# Mutating a nanobody against Dictyostelium rpabc1

The target is rpabc1 of Dictyostelium discoideum, a subunit shared by DNA-directed RNA polymerases I, II and III. The nanobody's site spans strands and their neighbouring loops and helices.

Target sequence: MEDINRLLQIRKTVLQMLSDREYIITAYEQEYPRESFVSRENLTMYCVKKDDPTDSIYVFFPDTPKVGVTQIKKYVDIMKDRQANRAIIVVQQNITPFAKQALAEFSQEKKITLEQFNEAELLVNITHHQLVPKHILLTKEEKLELLTRYKMKESQLPRIQTNDPVARYYGLSRGHVVKIVRPSETAGRYITYRLCV

Starting nanobody: QVQLQESGGGLVQAGGSLRLSCAASGFTGDIYAMGWYRQAPGKEREFVAAIIDRDYITYADSVKGRFTISRDNAKNTVYLQMNSLKPEDTAVYYCAAIIRPPYLPRLYWGQGTQVTVSS

Modelled complex:
């Protein structure tokens, strides 16, 4: 049986995540009446980036507990038809290695980004934990300015893996640089940078 | 079915002004976003300005302070007031709209209107 309270909490975390990725959260997406709930697929979300409305994201909630290649292809077809370039698939159970491979292959072939999260990962917002410092994604221009100012190659930056929970939260891709702001007892703030790999 | 009708393009001298209009029709549901993109010869289509949801307005850096986007909700129409026009603004300007039909949102494009700014 579906636990609508659990699903609404997961949806709340997804909204925070999309907002933190600079997507616009509309009143339509913010308000989800409990009485409107029919199935997981009806929780599907759609948002656009603040700086370019053609840069859009879907969040799909498959009804099937086990998501395979067939369901992933269905979502890819929807994205292609609707001209969306990114999607998050919120799965009930961890997907198989075969399905993970399919995500990667579709992403590369179609020039789209497919992410997946187990719904259990989304019950709480990991960035609200006091031990998780603030992460700020640099623009391409800010990255270039950083490297030029310090006369560095990007390979000289400390790294963050794409599978790191914070990297996944922000949807970081290989080559992105994040600014990490930590409180410091002596300097007030301590700033570091990491390259996503 | 869904139609985006642009108007207001033309030829203007540098420093001049034009006002583009785009009316959306032929749909059911709500307009999620409306805006303008442009494509100069030999270049990729680029974002100009948009109104998203109720009142979120965003501009490309290259047009901030010179262009103003506005809308008339009763007419499902978006406007682009283009002031202090430069030769670099010469392009085909496309209206774009994202409309929520009963299923999933869909992006629609207008046919485009030519704007030419002479020096």
């Amino acid at each position: 049986m579906e636990d609508i309270n659990r699903l609404l909490q997961i949806r709340k975390t997804v909204l925070q995540m999309l907002s933190d990725r600079e997507y616009i959260i509309t009143a339509y997406e913010q308000e989800y009446p409990r009485e409107s709930f029919v199935s997981r697929e009806n929780l599907t979300m759609y948002c656009v980036k603040k700086d370019d409305p053609t840069d859009s994201i879907y969040v799909f909630f498959p009804d099937t507990p086990k998501v395979g290649v067939t369901q992933i292809k269905k979502y890819v077809d929807i994205m292609k038809d609707r001209q969306a370039n990114r999607a998050i698939i919120v799965v009930q159970q961890n997907i198989t290695p075969f399905a993970k491979q399919a995500l990667a292959e579709f992403s590369q072939e179609k020039k789209i980004t497919l992410e997946q999260f187990n719904e259990a990962e989304l019950l709480v917002n990991i960035t609200h934990h006091q031990l998780v410092p603030k992460h700020i994604l640099l623009t391409k221009e800010e990255k270039l300015e950083l490297l030029t100012r310090y006369k560095m190659k990007e390979s000289q930056l400390p790294r963050i893996q794409t599978n790191d929970p914070v990297a996944r939260y922000y949807g970081l891709s290989r080559g992105h640089v994040v600014k990490i702001v930590r409180p410091s007892e002596t300097a007030g703030r301590y700033i570091t940078y990491r390259l996503c790999v | 079915q869904v139609q985006l009708q642009e108007s207001g393009g033309g030829l203007v001298q540098a420093g001049g002004s034009l006002r583009l209009s785009c009316a959306a029709s032929g749909f059911t549901g709500d307009i999620y976003a409306m805006g303008w993109y442009r494509q100069a010869p030999g270049k990729e289509r680029e974002f100009v300005a948009a109104i998203i949801d109720r009142d979120y307005i965003t501009y490309a850096d290259s047009v901030k302070g010179r262009f103003t986007i506005s809308r008339d909700n009763a007419k499902n129409t978006v406007y682009l007031q283009m002031n202090s026009l430069k030769p670099e603004d010469t392009a085909v300007y496309y209206c774009a709209a994202i409309i929520r039909p009963p299923y999933l949102p869909r992006l629609y494009w207008g046919q485009g209107t030519q704007v030419t700014v002479s020096s």

The target's strands supply Tyr46, Val48 and Tyr58, a loop supplies Lys50 through Thr54, and a helix presents Asp81 and Arg82. Numbering is sequential along each chain, with no antibody scheme.

All structures here are computed, and outcomes reflect predictions about the interface rather than measured affinities. Each variant is made from, and compared with, the reference, meaning the best nanobody so far.

## CDR1 and CDR3

What does p.Asp30Asn do at a CDR1 position with no stable target contact? It is predicted to be neutral. The asparagine makes no lasting contact either, so the charge here probably matters little.

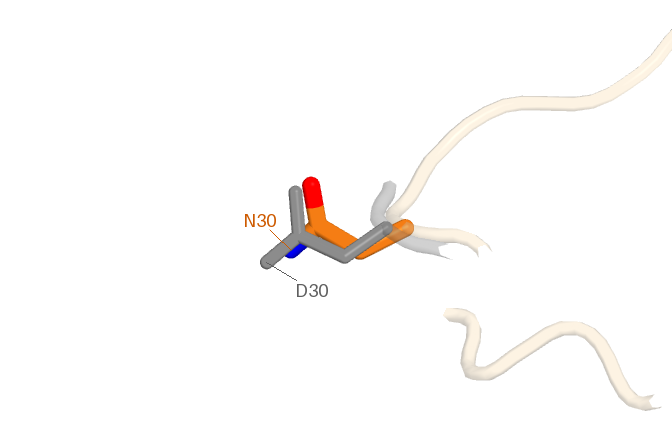
The p.Asp30Asn site, old side chain gray and new orange; target residues, blue in close-ups, are too distant to appear. These views use one predicted model apiece and draw its polar contacts as dashes; some don't hold up in repeat predictions, and the text doesn't count them.

In CDR3, Arg106 forms a salt bridge with target Asp81 beside target Arg82, while Leu107 rests on target Thr54 and Gln83. How do p.Arg106Lys and p.Leu107Arg fare together? The variant scores level with the reference and is set aside. The salt bridge and leucine packing disappear, but Arg107 hydrogen-bonds to the backbone of target Pro53, so gains and losses may cancel.

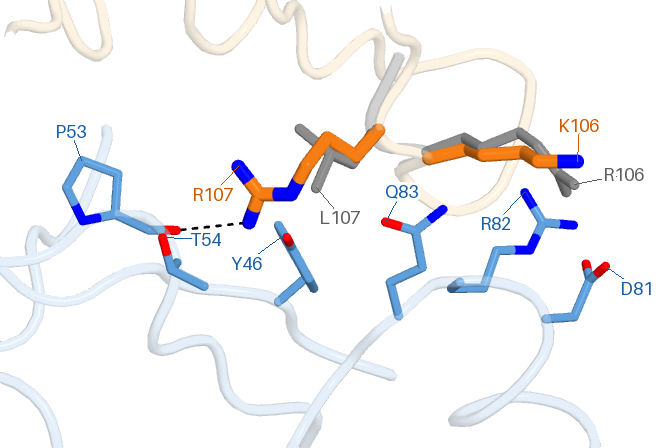
Mutations p.Arg106Lys and p.Leu107Arg, with target Pro53, Thr54, Asp81 and Arg82.

Leu104 in CDR3 touches target Thr44 and Tyr58, and its backbone hydrogen-bonds to target Arg82. What follows from p.Leu104Pro? Predicted affinity is lower. Proline keeps those contacts, so they do not explain the drop; its rigid ring may strain the loop.

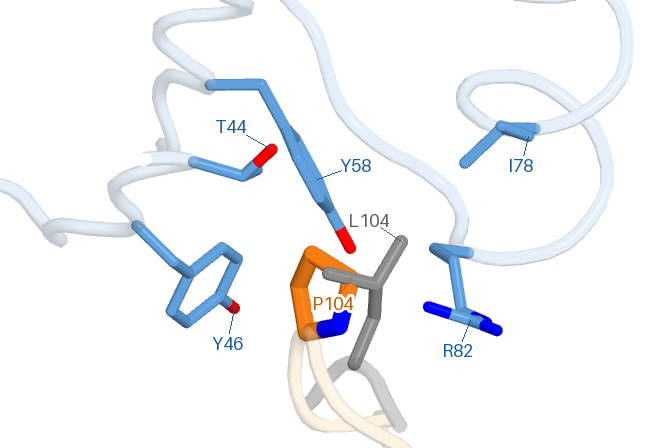
Mutation p.Leu104Pro, with target Thr44, Tyr58 and Arg82.

What about p.Tyr32Asn, where the CDR1 tyrosine lies against target Thr26, Tyr46 and Val48 and hydrogen-bonds to that valine's backbone? Predicted binding is slightly weaker. Asparagine only grazes target Thr26 and Tyr46, and is probably too short to replace the ring.

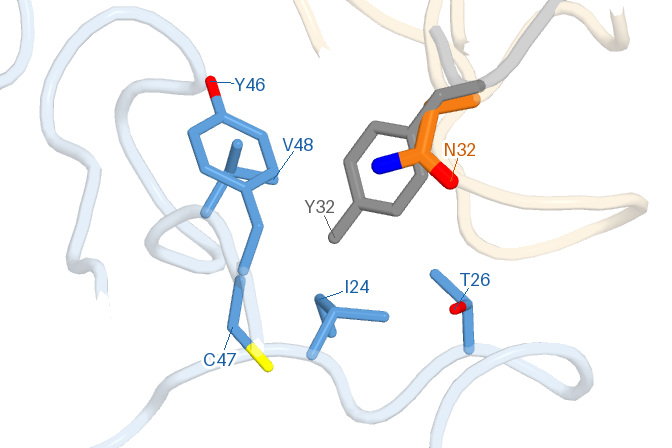
Mutation p.Tyr32Asn, with target Thr26, Tyr46 and Val48.

How does p.Arg106Lys fare alone, replacing the arginine that pairs with target Asp81 next to target Arg82? It scores slightly above the reference and takes its place. Lysine keeps the salt bridge and packs against both residues. Although still positive, it no longer holds its charge close to target Arg82, which may ease repulsion.

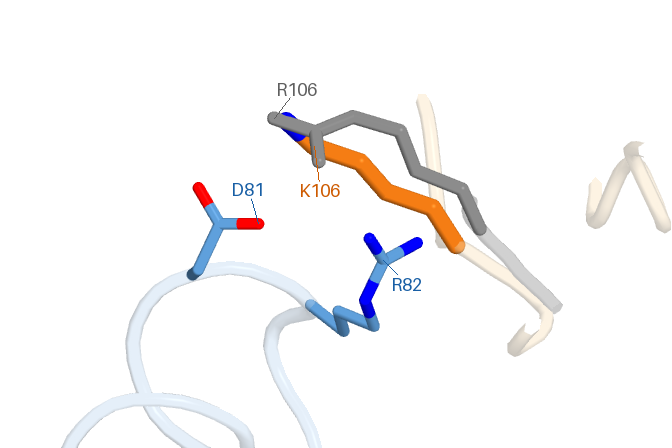
Mutation p.Arg106Lys, with target Asp81 and Arg82.

In this reference, Leu104 nestles against target Thr44, Tyr58 and Arg82. What is the effect of p.Leu104Tyr? It is predicted to be deleterious. Tyrosine additionally reaches target Phe60 and Ile78, but the nanobody's Tyr37 and Ile98 lose contacts with the target's Lys50–Thr54 loop. Accommodating the larger ring may unsettle the rest of the interface.

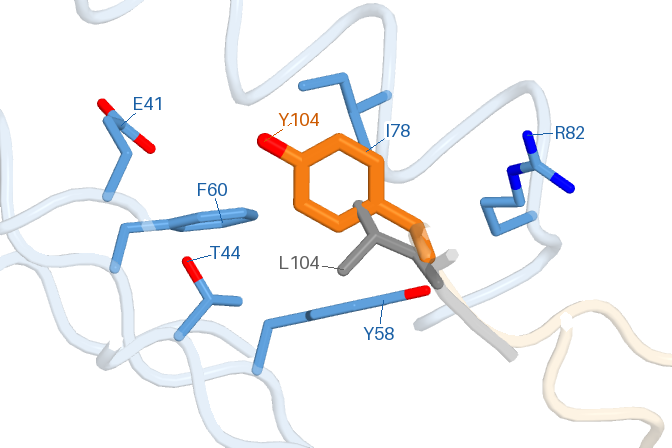
Mutation p.Leu104Tyr, with target Thr44, Tyr58, Phe60 and Ile78.

## Around the target's Pro53 loop and strands

Ile98 in CDR3 sits against target Tyr46 and Pro53. What happens with p.Ile98Gly? Predicted affinity is far lower. Glycine holds no steady contact, and the nanobody's Tyr32 loses some packing too. Removing the side chain probably leaves a gap and loosens CDR3.

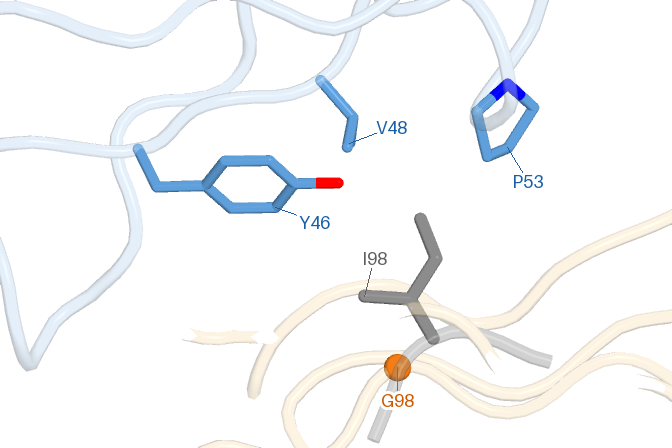
Mutation p.Ile98Gly, with target Tyr46, Val48 and Pro53.

Ala50 in CDR2 also touches target Pro53, so what does p.Ala50Ile do? The variant scores far below the reference. Isoleucine still meets the proline, but the nanobody's framework Tyr37 loses its hydrogen bond and packing with target Asp52. The extra bulk may keep the target loop from seating closely.

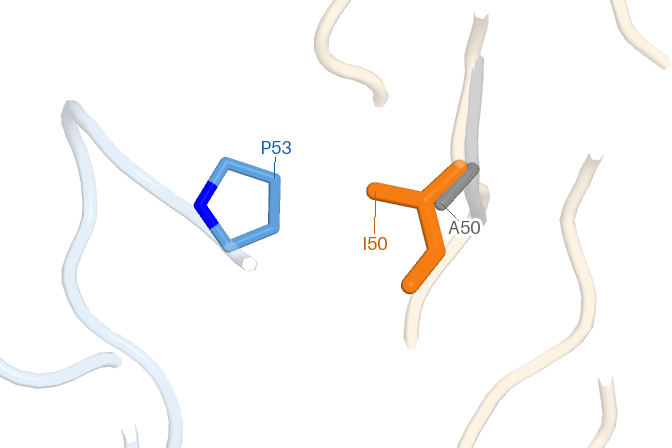
Mutation p.Ala50Ile beside target Pro53, with the old nanobody laid onto the new pose.

How does p.Arg100Ile affect a CDR3 position that leans on target Tyr28? Predicted binding is essentially unchanged, and arginine stays. Isoleucine leans on the same ring, suggesting that this contact needs no positive charge.

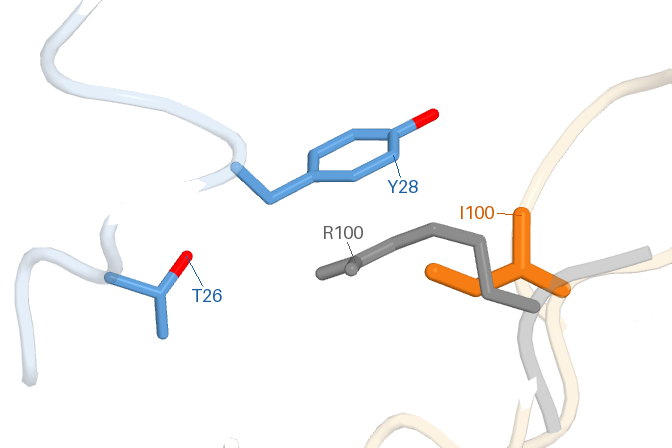
Mutation p.Arg100Ile, with target Thr26 and Tyr28.

Leu104 contacts target Thr44, Tyr58 and Arg82, and its neighbour Pro105 lies on target Tyr46 and Tyr58. What comes of combining p.Leu104Val and p.Pro105Glu? Predicted binding is much weaker. Valine retains only packing with target Arg82, while glutamate loses packing with target Tyr58 and approaches the like-charged target Glu29. Lost packing and repulsion may both contribute, but their shares cannot be separated.

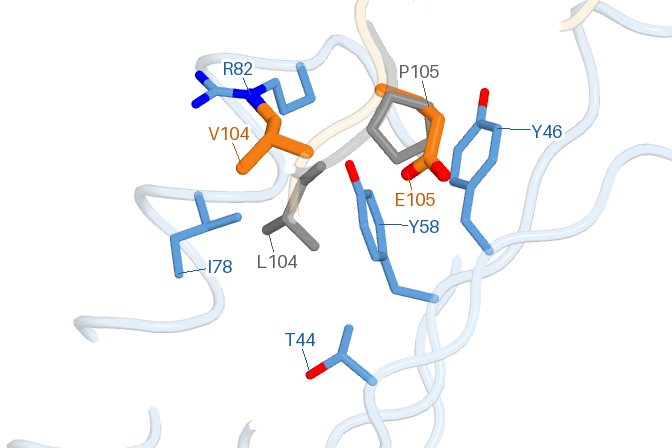
Mutations p.Leu104Val and p.Pro105Glu, with target Thr44, Tyr46, Tyr58 and Arg82.

What if p.Ile52Val trims the CDR2 side chain touching target Ile24, Val48 and Pro53? Predicted affinity is slightly higher, and this variant becomes the reference. Valine keeps the same partners, and framework Phe47 gains contact with target Asp52, perhaps because the smaller residue permits a closer fit.

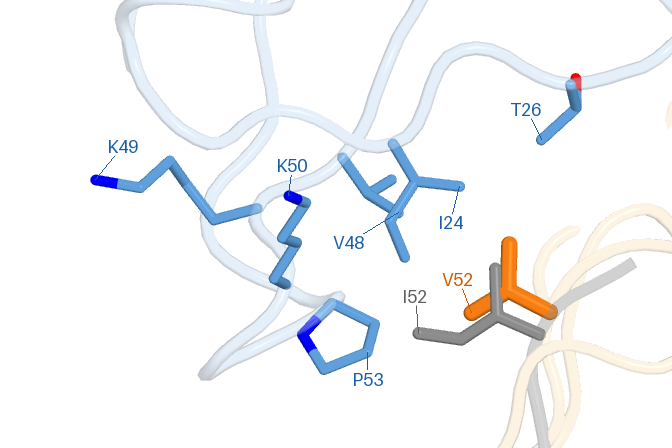
Mutation p.Ile52Val, with target Ile24, Val48 and Pro53.

## The flanks of CDR2 and CDR3

Leu107 packs against target Thr54 and Gln83, its backbone hydrogen-bonding to the latter. How does p.Leu107Gln compare? It probably scores below the reference, which is retained. Glutamine touches both residues and bonds to their backbones, while the nanobody's Leu104 loses packing with target Arg82. The bonds may not repay the cost of stripping water from a polar amide.

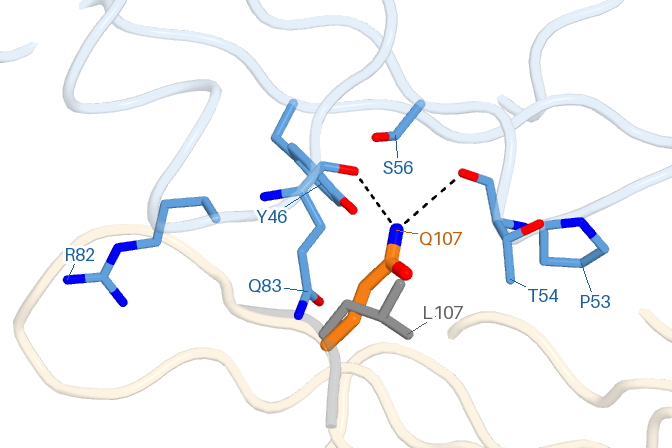
Mutation p.Leu107Gln, with target Thr54, Arg82 and Gln83.

Thr58 in CDR2 hydrogen-bonds to the backbone of target Lys50. What does p.Thr58Tyr bring? The mutation is predicted to be deleterious. Tyrosine keeps the bond and adds packing with target Lys50 and Pro53, but the nanobody shifts and its Tyr37 loses hydrogen bonds to target Asp52 and Thr54. The ring seems to fit only by displacing other contacts.

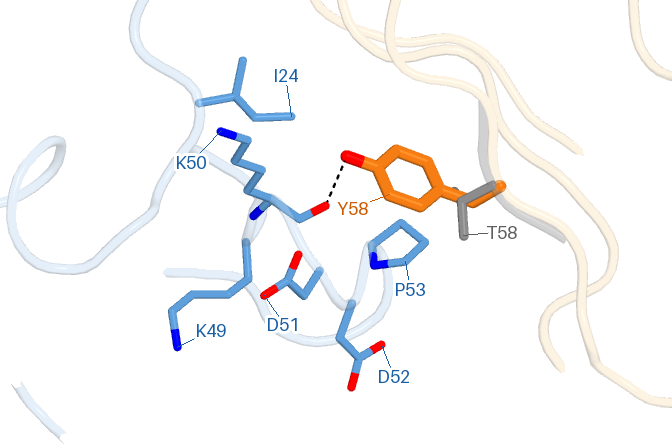
Mutation p.Thr58Tyr near target Lys50 and Pro53, with the old nanobody laid onto the new pose.

In CDR3, Pro101 has no consistent target contact and Tyr103 merely brushes target Arg82. What results from p.Pro101Ile with p.Tyr103Arg? Predicted binding is stronger, and both enter the reference. The backbones of the nanobody's Ile101 and Leu107 gain hydrogen bonds to target Arg82, while Arg103 only skims target Asn42. A subtly reshaped loop may be responsible, though neither mutation can be credited alone.

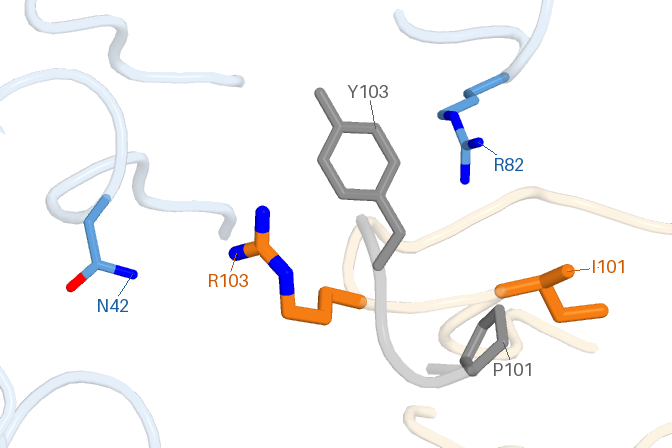
Mutations p.Pro101Ile and p.Tyr103Arg, with target Asn42 and Arg82.

Asp53 in CDR2 touches target Thr26 and hydrogen-bonds to the backbone of target Ala27. Where does p.Asp53Ile land? It scores below the reference. Isoleucine preserves the packing, but its side chain cannot accept a hydrogen bond, a likely reason for the decline.

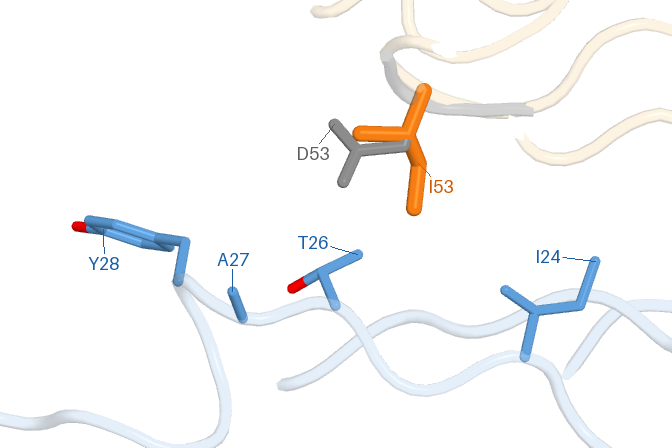
Mutation p.Asp53Ile, with target Thr26, Ala27 and Tyr28.

## The whole interface

The best design carries p.Ile52Val, p.Pro101Ile, p.Tyr103Arg and p.Arg106Lys. Its predicted affinity is far higher than the starting nanobody's, and its interface is modelled with confidence.

Final nanobody: QVQLQESGGGLVQAGGSLRLSCAASGFTGDIYAMGWYRQAPGKEREFVAAIVDRDYITYADSVKGRFTISRDNAKNTVYLQMNSLKPEDTAVYYCAAIIRIPRLPKLYWGQGTQVTVSS

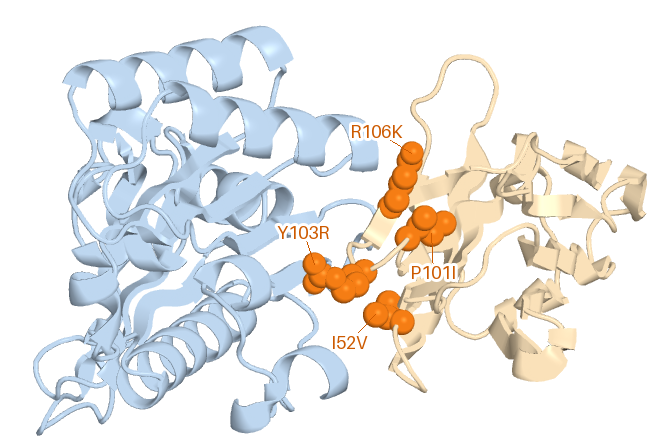
The final complex, target pale blue and nanobody pale orange, with mutated side chains as orange spheres.

The predictions favor a binder that covers the target's strands with aromatic Tyr32 and nonpolar Val52, Ile98, Leu104 and Pro105. At the target's Pro53 loop, they favor a small Ala50 and hydrogen bonds from Tyr37 and Thr58. Toward the edges, they prefer Asp53 bonding to target Ala27, Lys106 pairing with target Asp81, the Ile101–Arg103 pair with CDR3's backbone engaging target Arg82, and probably leucine at 107.

On the binder, they disfavor large side chains at 50 and 58, much smaller ones at 32 and especially 98, isoleucine at 53, proline or tyrosine at 104, and Val104 combined with Glu105.